Target, the small ribosomal subunit protein bS16 from a Chlamydiia bacterium: MLKIRFRQQGSRNKKTYRLVATDSRSPRDGKYLENLGWYLPQSSEEKNAELNEERLCYWIEQGAVLTEKAKPLVKRYAPKAYKVLREKAAGVKKTK

Starting binder, a nanobody: EVQLVESGGGLVQAGGSLRLSCVASGIISSNHMMAWYRQPPGNERDWVATIFQDNTDYADSVKGRFTVSRDNAKNTLYLQMNSLEPEDTATYYCWDSRRKIWGQGTLVTVSS

The site spans the target's strand residues R18, E34 to W38, E50 and L51, loop residues Y32, L40 and N52, and a helical stretch from E53 to Y58. Numbering runs sequentially along each chain, not by an antibody scheme. All structures and binding effects here are computed, not measured. Each step makes swaps in the working design, the best binder so far, and is compared with it.

Is D57G+R98N a gain or a loss, in your view? The binder's D57, in CDR2, forms a salt bridge with target R18, hydrogen-bonds to Y32 and N35, and packs against W38. Its R98, in CDR3, makes a backbone hydrogen bond to target E50 and sits near the like-charged K47. Seemingly a large loss. Both replacements hardly reach the target, and glycine probably leaves the polar cluster around R18 without a partner.

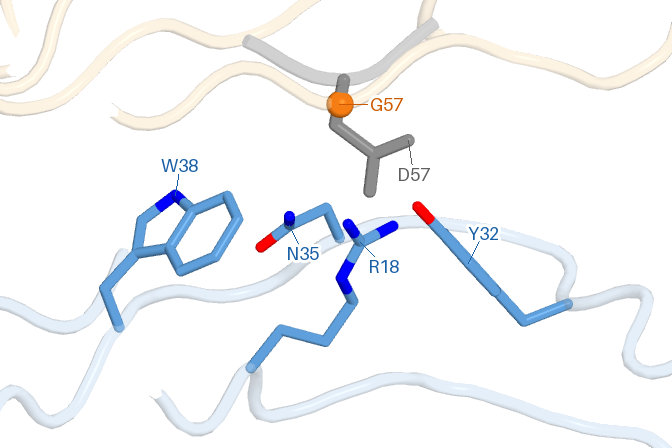
D57G beside target R18, Y32, N35 and W38, with the old side chain gray, the new orange and the target blue. Each close-up shows one of several predicted models, with close polar atoms joined by dashes; the text follows the consensus of the predictions, so the two can differ.

If we introduce M33A+R98K, should the binder improve? M33, in CDR1, nestles among target G37, W38, E50, L51 and N52, while R98 meets E50. No, expect a decline. Lysine keeps the backbone bond, but alanine reaches only E50, so lost packing is the likely cost.

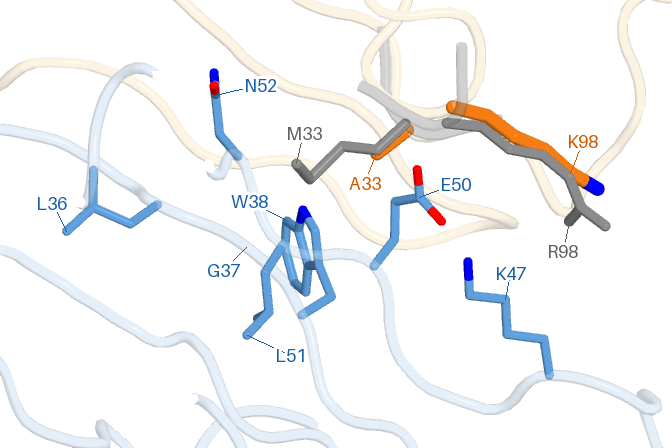
M33A+R98K with target L36 to W38, K47 and E50 to N52.

How does D57V+K100R bind compared with the working design? D57 pairs with target R18, and CDR3's K100 with target E53. Far more weakly, by prediction, with no reliable pose. Valine can form neither salt bridges nor side-chain hydrogen bonds, which may explain it.

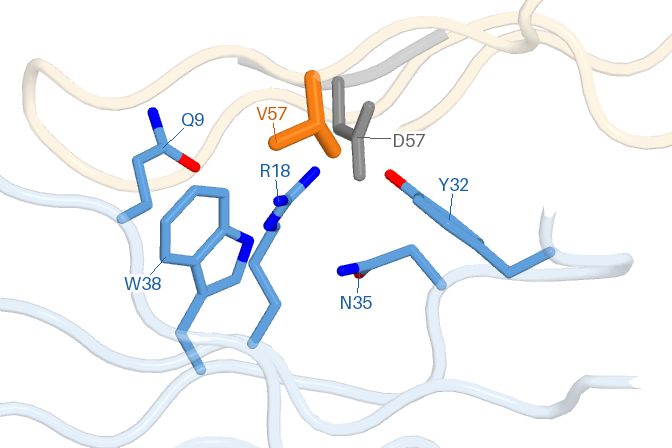
D57V with target R18, Y32, N35 and W38.

How does F52R+D57E alter recognition of the target? F52, in CDR2, lies against target W38, L40 and E50, and D57 sits in its polar cluster. Predicted recognition worsens sharply. Arginine touches only W38, and glutamate keeps R18 and Y32 but loses N35. The pose shifts, pulling the binder's M33 off target E50 to N52. Retaining the charge at 57 seems insufficient here.

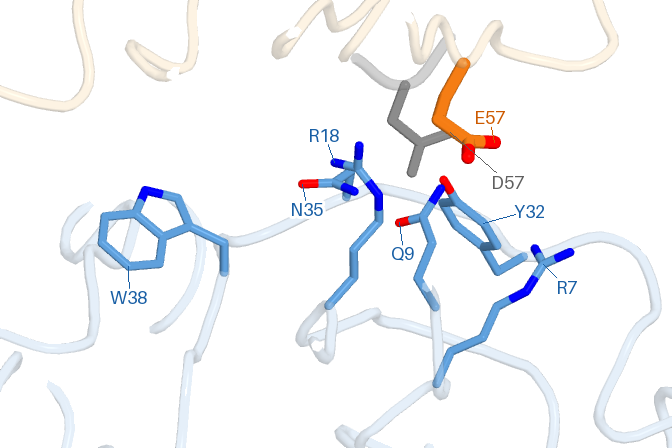
D57E with target R18, Y32, N35 and W38.

Any binding benefit from T56I+S97N? CDR2's T56 only grazes target W38, and CDR3's S97 rests against target E50. Yes, a predicted benefit, and both swaps enter the working design. Isoleucine remains peripheral, while asparagine hydrogen-bonds to target E50 and the L51 backbone and packs against N52. These bonds plausibly outweigh the lost links from binder R98 and K100, though neither swap is tested alone.

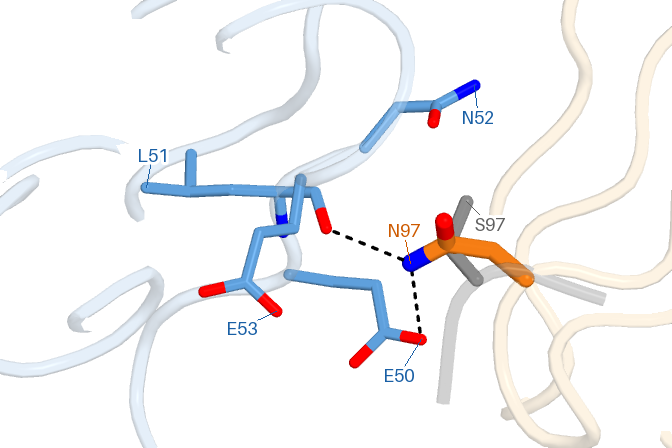
S97N with target E50, L51, N52 and E53.

Would you call N97D+R98K a gain or a loss? N97 bonds to target E50 and L51, while R98 now just brushes E50. Seemingly a heavy loss, and no dependable pose emerges. Aspartate gives up the amide's hydrogen-bond donor and would bring negative charge near E50, a likely source of trouble.

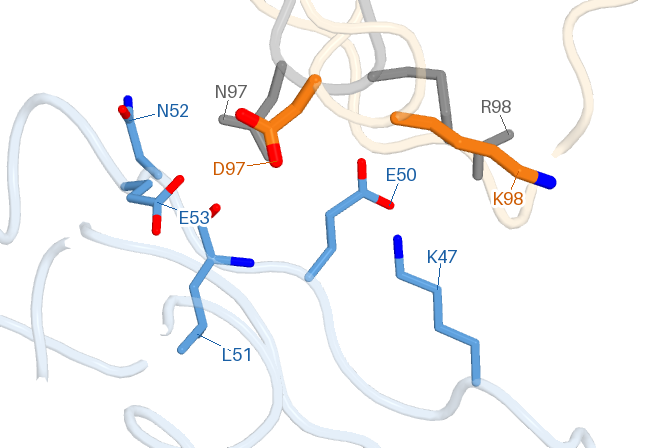
N97D+R98K with target K47 and E50 to N52.

Should F52R+D57E improve the updated working design? F52 still covers target W38, L40 and E50, and D57 engages R18, Y32, N35 and W38. No, expect a decline. Arginine again meets only W38. Glutamate keeps the salt bridge and the Y32 bond but no longer hydrogen-bonds to N35. Lost aromatic packing and an overlong acid could both contribute.

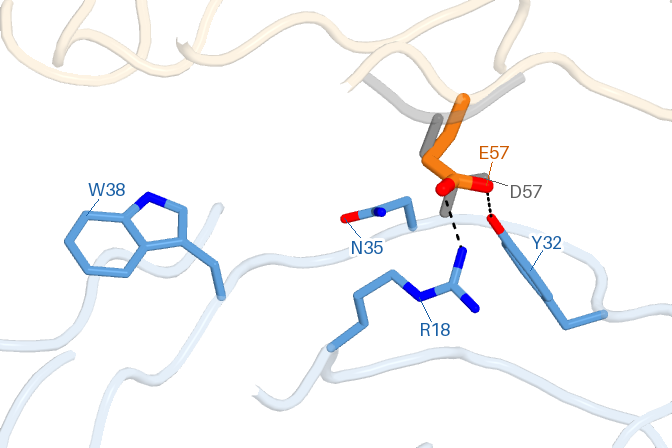
D57E with target R18, Y32, N35 and W38.

How does N55Y+W95Q compare in binding? CDR2's N55 hydrogen-bonds to target Q9 and touches W38, and CDR3's W95 leans on target N52. It is predicted to bind about as well, and is not kept. Tyrosine bonds to target K14 and packs against T16, W38 and L40, while glutamine bonds to N52. Both swaps may be tolerated, or their effects may cancel.

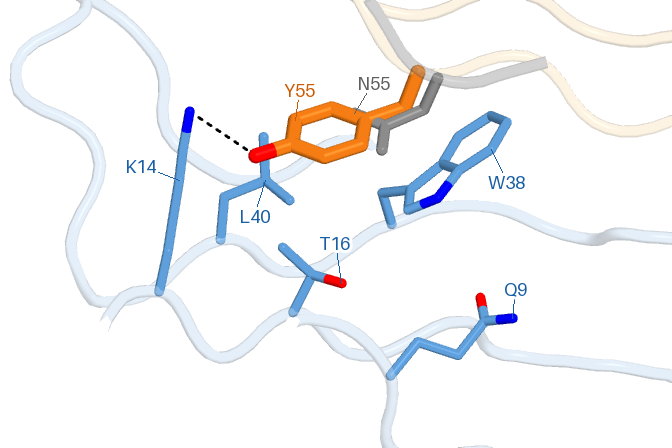
N55Y with target Q9, K14, T16, W38 and L40.

What does Q53L+N55L do to recognition? CDR2's Q53 scarcely meets target L40, and N55 contacts target Q9 and W38. Modelled recognition improves, and both swaps are carried forward. L53 stays marginal, while L55 keeps W38 and gives up the Q9 bond. Leucine may suit this hydrophobic patch, but no new contact explains the gain.

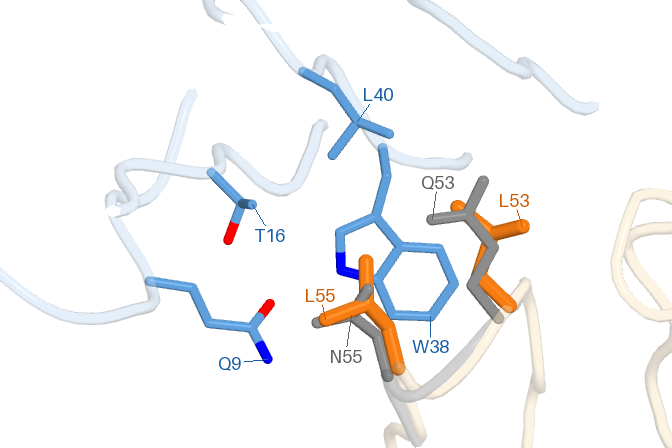
Q53L+N55L with target Q9, T16, W38 and L40.

Any benefit from F52P+I56L? F52 packs against target W38 and E50, while I56 skims W38. None; it is a large predicted liability. Neither replacement makes much contact, and binder T50, L55 and D57 all lose W38, although L53 gains it. Proline probably removes useful packing and reshapes CDR2.

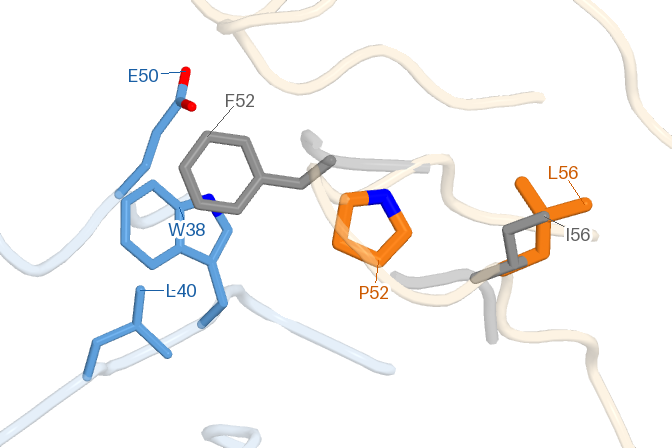
F52P+I56L with target W38, L40 and E50.

Do you see L53A+D57Y as a gain or a loss? L53 lies at the edge of target L40, and D57 bridges to target R18. Seemingly a large loss, with no trustworthy pose. A bulky, uncharged ring is probably a poor substitute for the small acid.

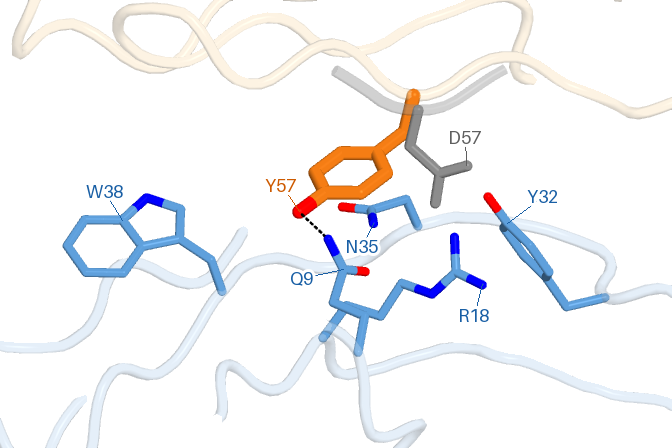
D57Y with target R18, Y32, N35 and W38.

With D54N+L55A, should we expect improvement? CDR2's D54 has no lasting contact, and L55 rests on target W38. No, expect a decline. N54 also stays clear, and alanine still touches W38. The contacts say little, though a smaller hydrophobic surface or the lost charge might matter.

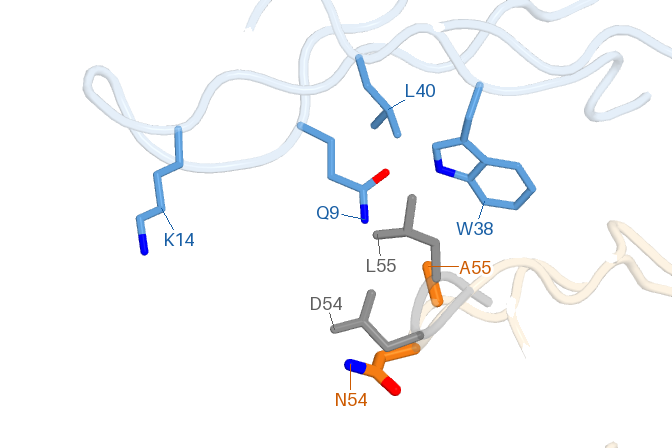
D54N+L55A with target Q9, K14, W38 and L40.

How tightly does D57T+W95F bind by comparison? D57 holds target R18, Y32 and N35, and W95 covers target N52 and E54. Much more weakly, the prediction says. Threonine keeps the N35 bond but loses the salt bridge and Y32, while phenylalanine falls short of both its neighbours. Lost charge pairing and thinner packing probably add up.

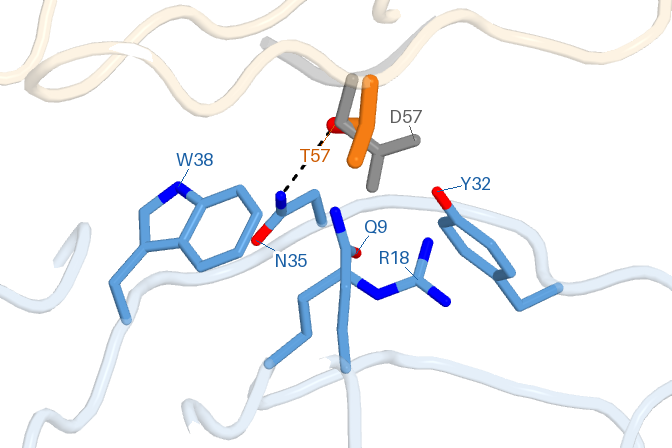
D57T with target R18, Y32, N35 and W38.

How does I51Y+K100L change recognition? CDR2's I51 is only faintly in touch with target W38, as K100 is with target L51. Predicted recognition worsens. Neither newcomer makes steady contact, so the interface offers no clear reason. The larger ring might disturb the binder's own packing.

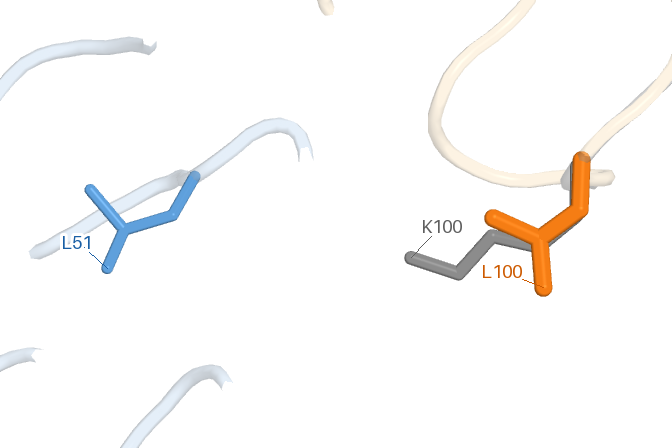
K100L with target L51.

Is there any benefit in L55D+D57P? L55 sits on target W38, and D57 faces target R18, Y32 and N35. None; a severe liability is predicted. The pose shifts as the new D55 takes over R18 and N35, and proline hardly participates. Binder M33 loses target W38, and binder Y37 loses target E34. Relocating the acid apparently comes at the expense of the surrounding fit.

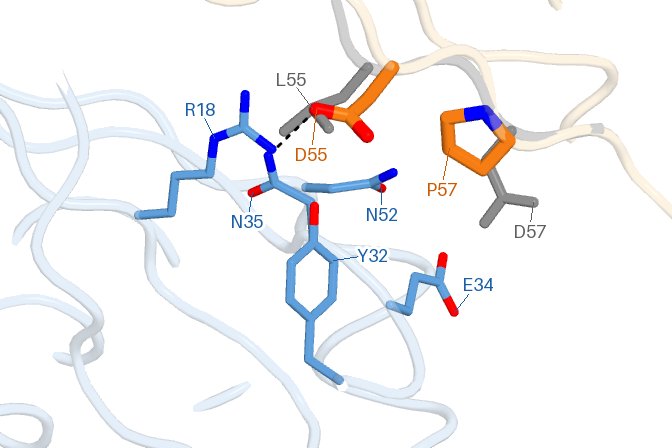
L55D+D57P with target R18, Y32, E34, N35 and N52, the old binder overlaid on the new pose.

Is D57T+N97Y a gain or a loss, would you say? D57 ties into the target's R18 cluster, and N97 into its E50 to N52 stretch. Seemingly a major loss, leaving no credible pose. The swaps likely disrupt both polar attachments at once.

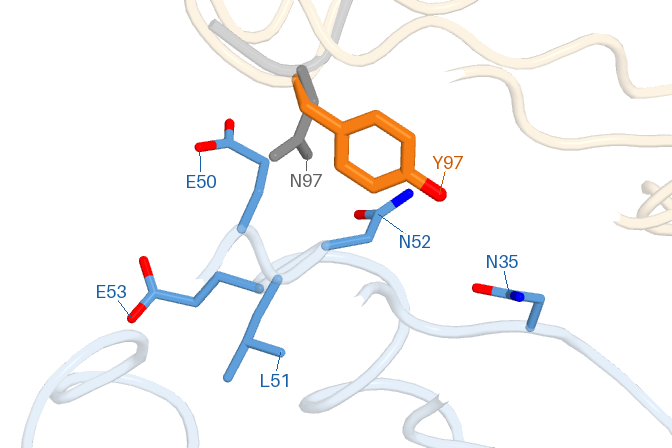
N97Y overlaid on the earlier pose, with target N35 and E50 to E53.

If we make F52A+R98S, should binding improve? F52 spans target W38 and E50, and R98 is at the fringe of E50. No, expect a steep decline. Serine gains hydrogen bonds to E50, but alanine retains only W38, and binder T50 and D57 lose their hold on that tryptophan. The phenyl ring probably supports the packing around it.

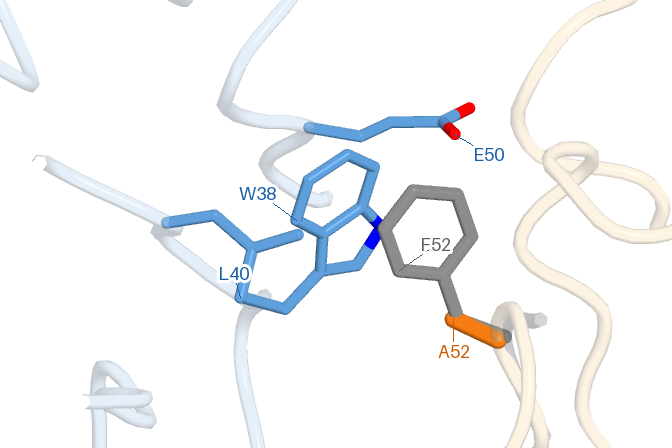
F52A with target W38, L40 and E50.

How does I51F+K100D bind next to the working design? I51 and K100 lie just within reach of target W38 and L51, respectively. It is predicted to bind far more weakly. Phenylalanine finds no steady partner, and aspartate lands near target E54. Charge repulsion is plausible, perhaps alongside crowding at binder position 51.

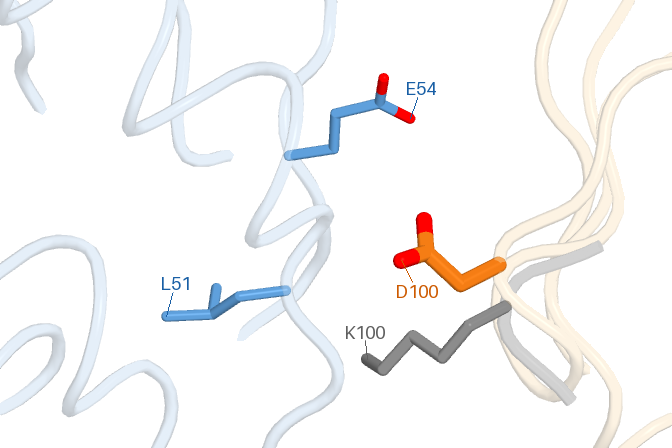
K100D with target L51 and E54.

What happens to recognition with I56T+W95L? I56 grazes target W38, and W95 lies across target N52 and E54. Computed recognition worsens. The restored threonine stays peripheral and leucine hardly reaches N52, although binder R98 and K100 regain their links to target E50 and E53. Lost ring packing may contribute, but the earlier neutral step containing W95Q suggests tryptophan is not indispensable.

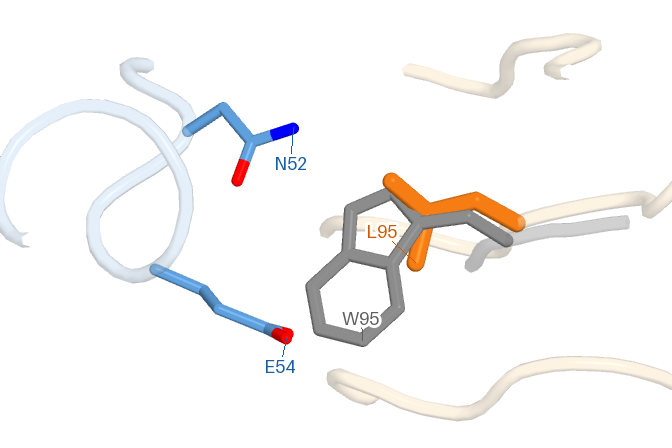
W95L with target N52 and E54.

The best design overall carries Q53L+N55L+T56I+S97N. It is predicted to bind far better than the start, with a confidently modelled interface.

Its sequence: EVQLVESGGGLVQAGGSLRLSCVASGIISSNHMMAWYRQPPGNERDWVATIFLDLIDYADSVKGRFTVSRDNAKNTLYLQMNSLEPEDTATYYCWDNRRKIWGQGTLVTVSS

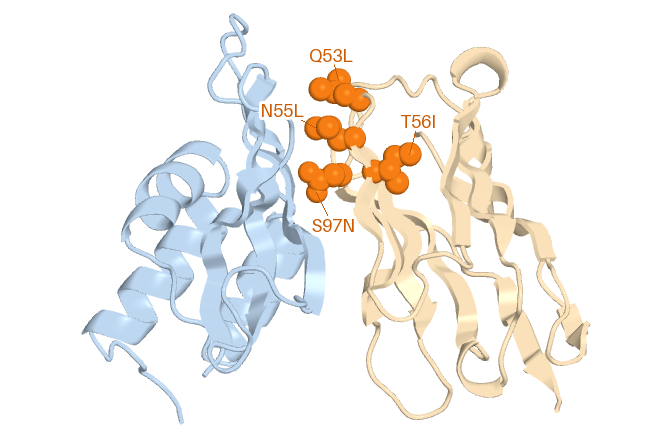
The final complex, with the target pale blue, the binder pale orange and the changed side chains as orange spheres.

What does this target want from a binder? Because the swaps come in pairs, each preference is an inference. The predictions most consistently favor aspartate at binder position 57, short and charged enough to engage target R18, Y32 and N35 together. Every step replacing it fares worse, even with glutamate.

Around target W38 they favor hydrophobic packing from binder M33, F52 and L55, with L53 and I56 at the rim. Against target E50 to N52 they favor a neutral amide, binder N97, with W95 covering target N52 and E54. The framework also carries contacts, though no step tests them: binder Y37 bonds to target E34 and N52, W47 packs against Y32, E34 and N35, E44 bonds to Y58, and W102 bonds to E54.

The predictions argue against shrinking binder M33 or F52, putting proline in CDR2, placing aromatic rings at binder position 51, and adding acids at 97 or 100, where the target is already negatively charged.